Client: The target is a bacterial antitoxin: MMDWREHIHSNPDILGGKPVVKGTRISVELILEYFADGCSMQDVLEAYPHITEAQVRAALAFAHDMVAEERTIAERRAA

The starting antibody Fv, its heavy (HC) and light (LC) chains each numbered sequentially, is: VH: QVQLQESGPGLVKPSQTLSLTCSFSGFLFDNIFQAIGWIRQPSGKGLEWLAYIDADDTTFYNPSLKSRLTISKDTSKNQVSLKITSVTAADTAVYFCARADSDVIAYWGQGTLVTVSS VL: DIQMTQSTSSLSASVGDRVTITCRASQRIVKAAAWYQQKPGKAVKLLIYYADELDSGVPSRFSGSGSGTDYTLTISSLQQEDFATYFCQQSRSKPPTFGQGTKLEIK

In silico complex, binder last:
């Protein structure tokens, strides 16, 4: 699993603190919307040519960790 | 505060080269997701993107005009320049300097009118 | 190139009206749409980016929506200072392209 912490950050002055690729306004949410709309990795990289595949994979790793963290919290509350 | 100021000749004769300069201040141009470039608007018409240059000197040109355009920067002077060769009356427009952040054009200059006329 | 079409070139409205301006892309853009305000003699101002994100300092009466090919700018209660020309723009692919503009005029 890639360490997204080197690529993804939050700044309250950018998109109200949404997680973004460092140095950009490109949010993890926007990247996920590309994939949900049926776009490929190549489509994302063509839309944002300064974004690397590693940065897109970091956005996916971030999303994975948020989903995994929420499941763990829900399991503790139910127990 | 981010500021962009266009400077141009006002009047250019047909077949000559149009040279424009954008002087910028209020930021360091050192992030590859920043681009500075040029957009033009003929009188009563829409906006046409021309070219951008990023902090790493990567350039992007409008394909329909690419053979006539050259964009460059001088970071020591905080300037970005555009040249348009072989101008005609169709190149008469207001020319805007703009900064894009990740393809979002957040900052615009006030524009400078260039008229191509004999 | 992706073409952006604003089918309405001018629109008349009164202060207090709700106004909607539409824009169509020639192919799908994944919320890669922006809206700009232009007044004579002024720098162009970004209002909305990524279809629905309000730029800093833009009044909350402005909003954007859309997906796929159809995008809208809405002004919920028109103010005197909102009479201007409005452009949409796509950033899905290079070159970025703009709609023709919609001039919002006082009725």

Consultant: Every structure and every shift in binding here comes from prediction, not measurement.

Client: What does HC A106D do in the first round?

Consultant: It is expected to help greatly, and becomes the current lead. The starting design has no reliable placement on the target, whereas this CDR-H3 aspartate forms a salt bridge with target R25. A charge pair that alanine cannot offer probably anchors the loop.

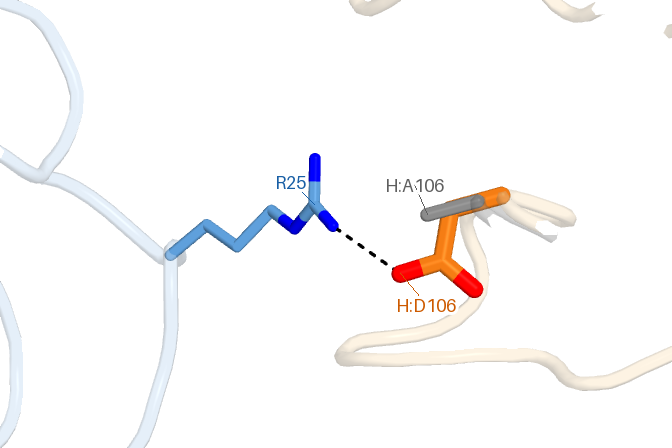
HC A106D beside target R25, with the old side chain gray, the new one orange and target residues blue. Throughout, dashed lines are the polar contacts of just the one model drawn; the text counts only contacts that most of the models share.

Client: With that carried forward, what about HC S102K?

Consultant: The predicted effect is strongly negative. This CDR-H3 serine hydrogen-bonds to the backbone of target R25 and nestles against R25 and I26. With lysine, no dependable arrangement emerges, perhaps because the long side chain lacks room.

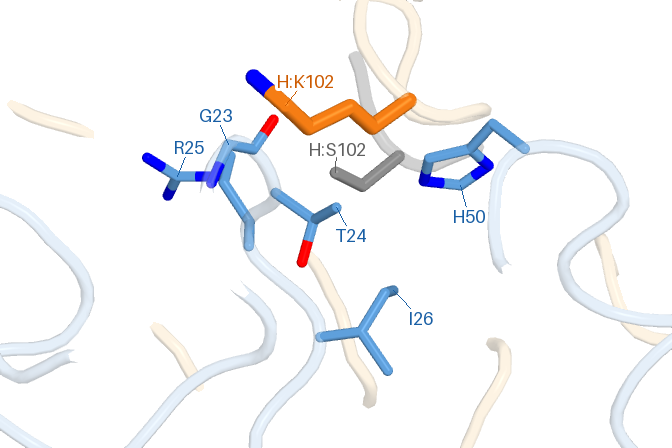
HC S102K, with target T24, R25 and I26.

Client: How does LC Y50M compare with the current lead?

Consultant: It is expected to hurt. The CDR-L2 tyrosine rests against target R25 and L30, while methionine keeps only L30. Salt bridges from HC D101 to target R25 and from LC R92 to target D43 also disappear, which may add to the cost.

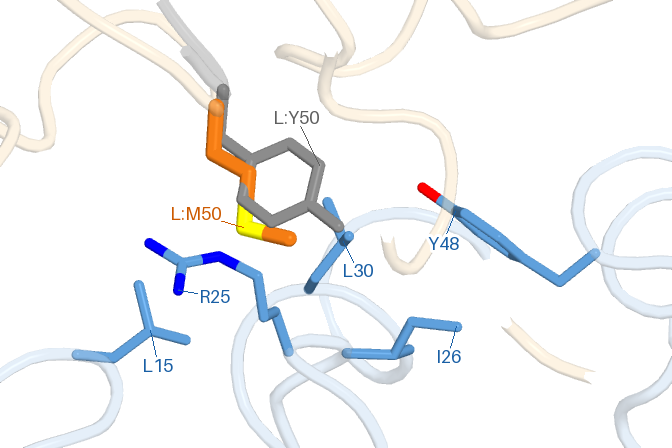
LC Y50M, with target R25 and L30.

Client: And HC F33Y together with LC Y50W?

Consultant: The predicted effect is about neutral, so neither is kept. In CDR-H1, tyrosine retains phenylalanine's contacts with target T24, H50 and I51, trades I26 for G23, and hydrogen-bonds to Q55. The tryptophan adds target I26 to R25 and L30, but HC N31 loses its hydrogen bond to the target G23 backbone. Gains and losses may cancel.

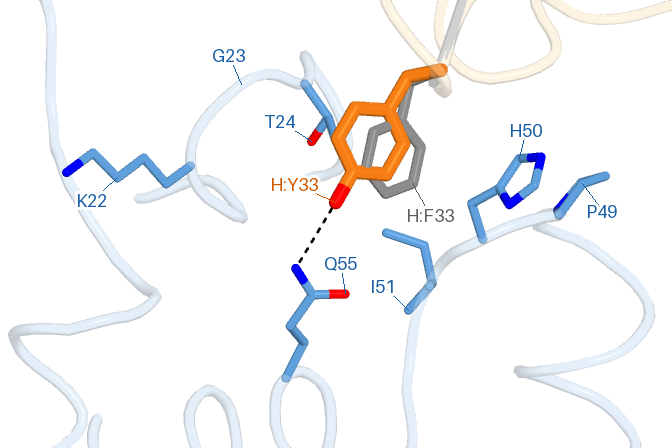
HC F33Y among target G23, T24, H50, I51 and Q55.

Client: What happens with HC D54E?

Consultant: This replacement is expected to hurt. Either CDR-H2 acid touches and hydrogen-bonds to target H50, so the local contacts do not explain it. The extra length may shift other residues: HC F33 loses target I26, while HC D101 and LC Y49 lose contacts with target R25.

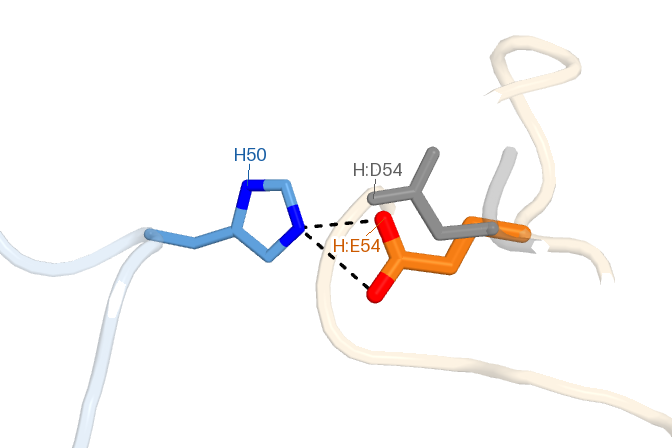
HC D54E next to target H50.

Client: What about pairing HC I32S with LC R28Y?

Consultant: Together they are expected to hurt badly. The CDR-H1 isoleucine leans on target H50, and the CDR-L1 arginine forms a salt bridge with target D37. Without that hydrophobic bulk and positive charge, the antibody cannot be placed reliably. Either replacement could be responsible.

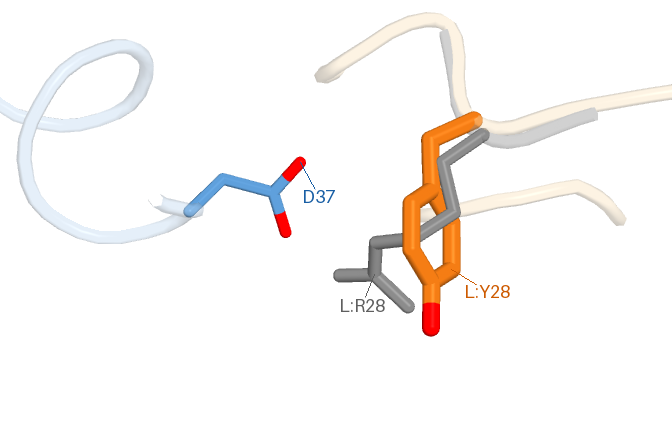
LC R28Y beside target D37.

Client: How does LC Y50E fare?

Consultant: Its predicted effect is negative. Glutamate keeps target L30, reaches L15 and hydrogen-bonds to S27, but gives up the tyrosine's packing against R25. Methionine loses that contact too, suggesting that an aromatic ring suits the arginine.

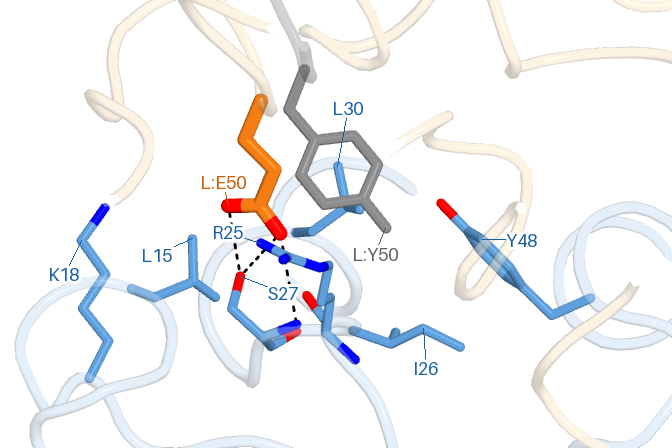
LC Y50E, with target L15, R25, S27 and L30.

Client: And next door, LC Y49W?

Consultant: Tryptophan here is expected to hurt. Both rings at this framework position lie against target L15 and R25, and LC D55 even gains a salt bridge to that arginine. The contacts leave the result unexplained.

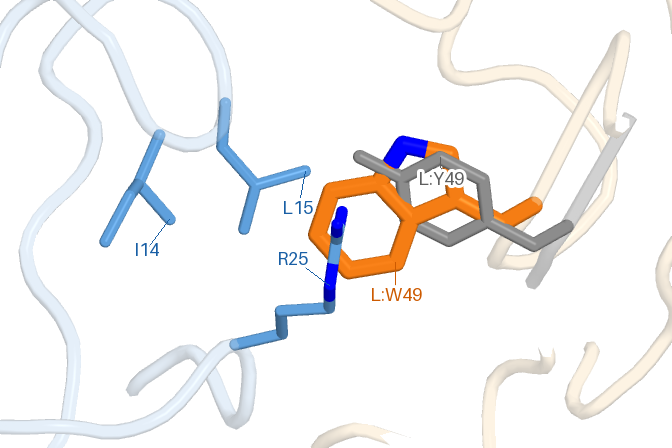
LC Y49W, with target I14, L15 and R25.

Client: What comes of HC S102Y plus LC R28N?

Consultant: The predicted effect is heavily negative. The serine's bond to the backbone of target R25 and the arginine's salt bridge to target D37 give way to a complex too uncertain to read. Crowding by tyrosine is plausible, but this round cannot separate the two replacements.

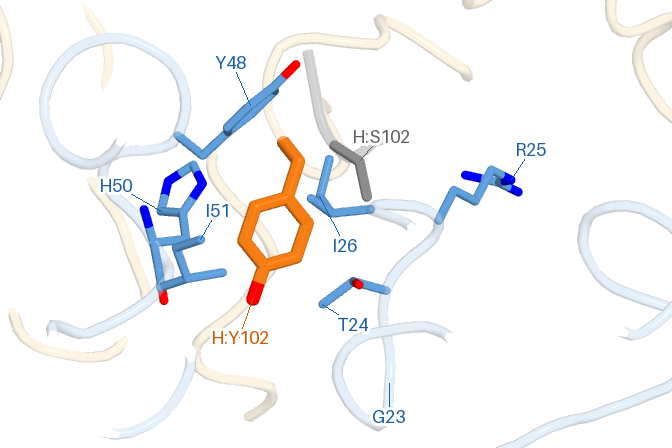
HC S102Y among target T24, R25, I26 and Y48.

Client: And HC D103N with LC K94R?

Consultant: This pair is expected to help greatly, and both join the current lead. In CDR-H3, asparagine keeps aspartate's contact with target Y48, and its amide adds a hydrogen bond to the A47 backbone. In CDR-L3, lysine only grazes target P49, whereas arginine hydrogen-bonds to the E46 backbone. Both new side chains can donate to backbone carbonyls, but neither can be credited alone.

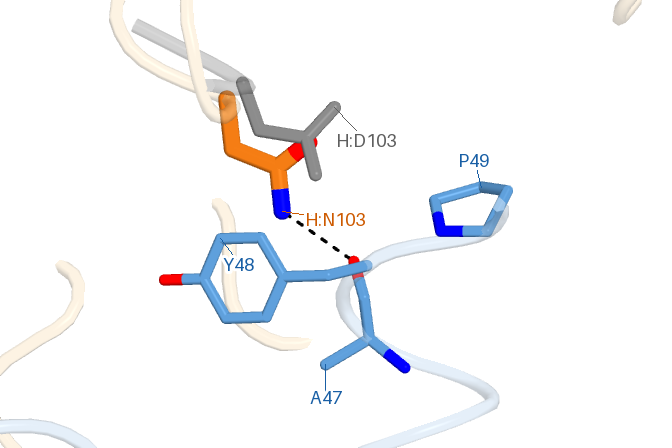
HC D103N, with target A47, Y48 and P49.

Client: From there, what does LC A32D do?

Consultant: The predicted effect is positive, and it is carried forward. The CDR-L1 alanine makes no lasting contact, while aspartate hydrogen-bonds to target Y34 and Y48 and sits against Y34. Its carboxylate likely suits the two tyrosine hydroxyls.

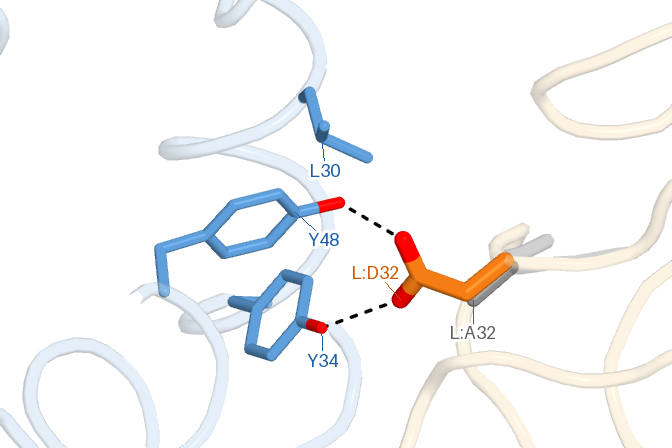
LC A32D, with target L30, Y34 and Y48.

Client: What about LC D32M at that same position?

Consultant: It is expected to hurt substantially. Methionine touches target L30 but forfeits both tyrosine hydrogen bonds, suggesting that this spot needs a polar acceptor more than bulk.

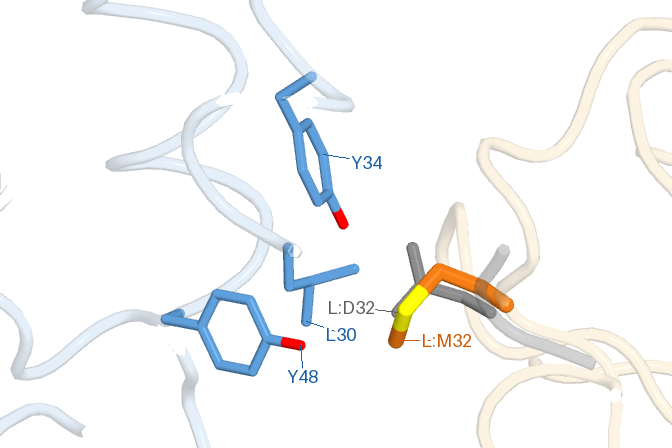
LC D32M, with target L30, Y34 and Y48.

Client: How does HC S102N compare?

Consultant: The predicted effect is large and negative. Asparagine touches target T24 and I26 but loses serine's bond to the R25 backbone. HC N31 and F33 also lose contacts with target G23 and I26, respectively, so even modest extra size seems disruptive.

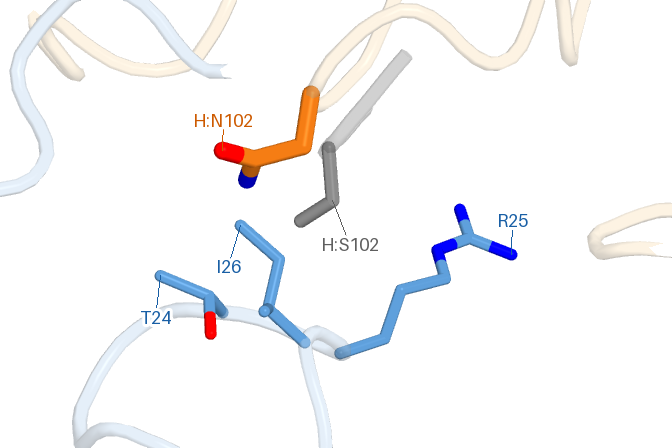
HC S102N, with target T24, R25 and I26.

Client: And HC T58V?

Consultant: Essentially no change is expected, and threonine stays. Either residue at this CDR-H2 position merely brushes target H50, so the hydroxyl probably contributes little.

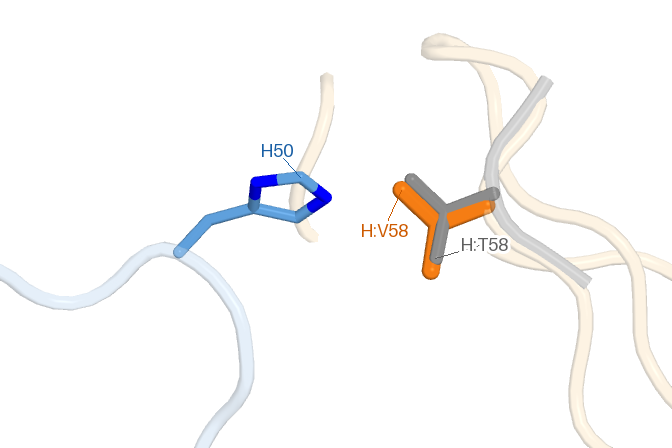
HC T58V near target H50.

Client: What does LC R28N do alone?

Consultant: Its predicted effect is roughly neutral, leaving the current lead in place. A hydrogen bond to target D37 replaces the salt bridge and apparently suffices. That points to HC S102Y as the likely problem in the earlier pair.

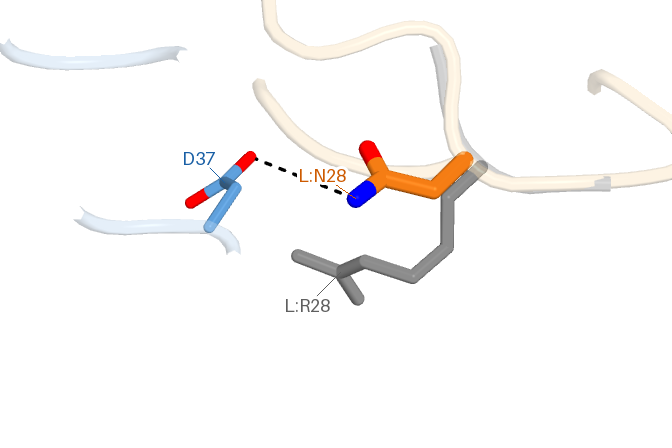
LC R28N beside target D37.

Client: What about HC S102Q with LC V30N?

Consultant: They are expected to hurt severely. The serine bonds to the target R25 backbone, and the CDR-L1 valine fits against the target helix at E33, Y34 and D37. With both replaced, no trustworthy arrangement remains. This fits crowding at HC 102, though losing valine may contribute.

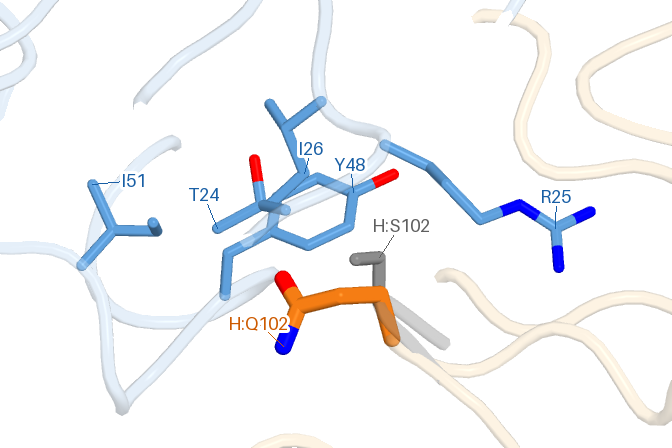
HC S102Q among target T24, R25, I26 and Y48.

Client: Which design ranks highest overall?

Consultant: The one carrying HC D103N and A106D with LC A32D and K94R. It has a confidently modelled interface and is predicted to bind far better than the start: VH: QVQLQESGPGLVKPSQTLSLTCSFSGFLFDNIFQAIGWIRQPSGKGLEWLAYIDADDTTFYNPSLKSRLTISKDTSKNQVSLKITSVTAADTAVYFCARADSNVIDYWGQGTLVTVSS VL: DIQMTQSTSSLSASVGDRVTITCRASQRIVKDAAWYQQKPGKAVKLLIYYADELDSGVPSRFSGSGSGTDYTLTISSLQQEDFATYFCQQSRSRPPTFGQGTKLEIK

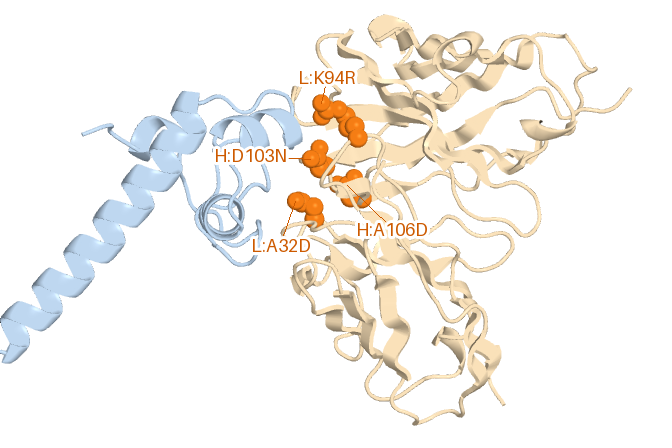
The final complex, target pale blue and binder pale orange, with side chains that differ from the start as orange spheres.

Client: So what does this target want from a binder?

Consultant: The predictions favor surrounding target R25 with an acid at HC 106, a small serine at HC 102, tyrosine at LC 49 and an aromatic ring at LC 50. They favor aspartate at LC 32 for target Y34 and Y48, and the donors HC N103 and LC R94, assessed only together, for the target backbone at A47 and E46. Target H50 is met by HC I32, F33 and the short acid D54.

HC 58 tolerates valine, and LC 28 asparagine. The predictions argue against lengthening HC D54, tryptophan at LC 49, removing the ring at LC 50, methionine at LC 32 and, most consistently, enlarging HC S102.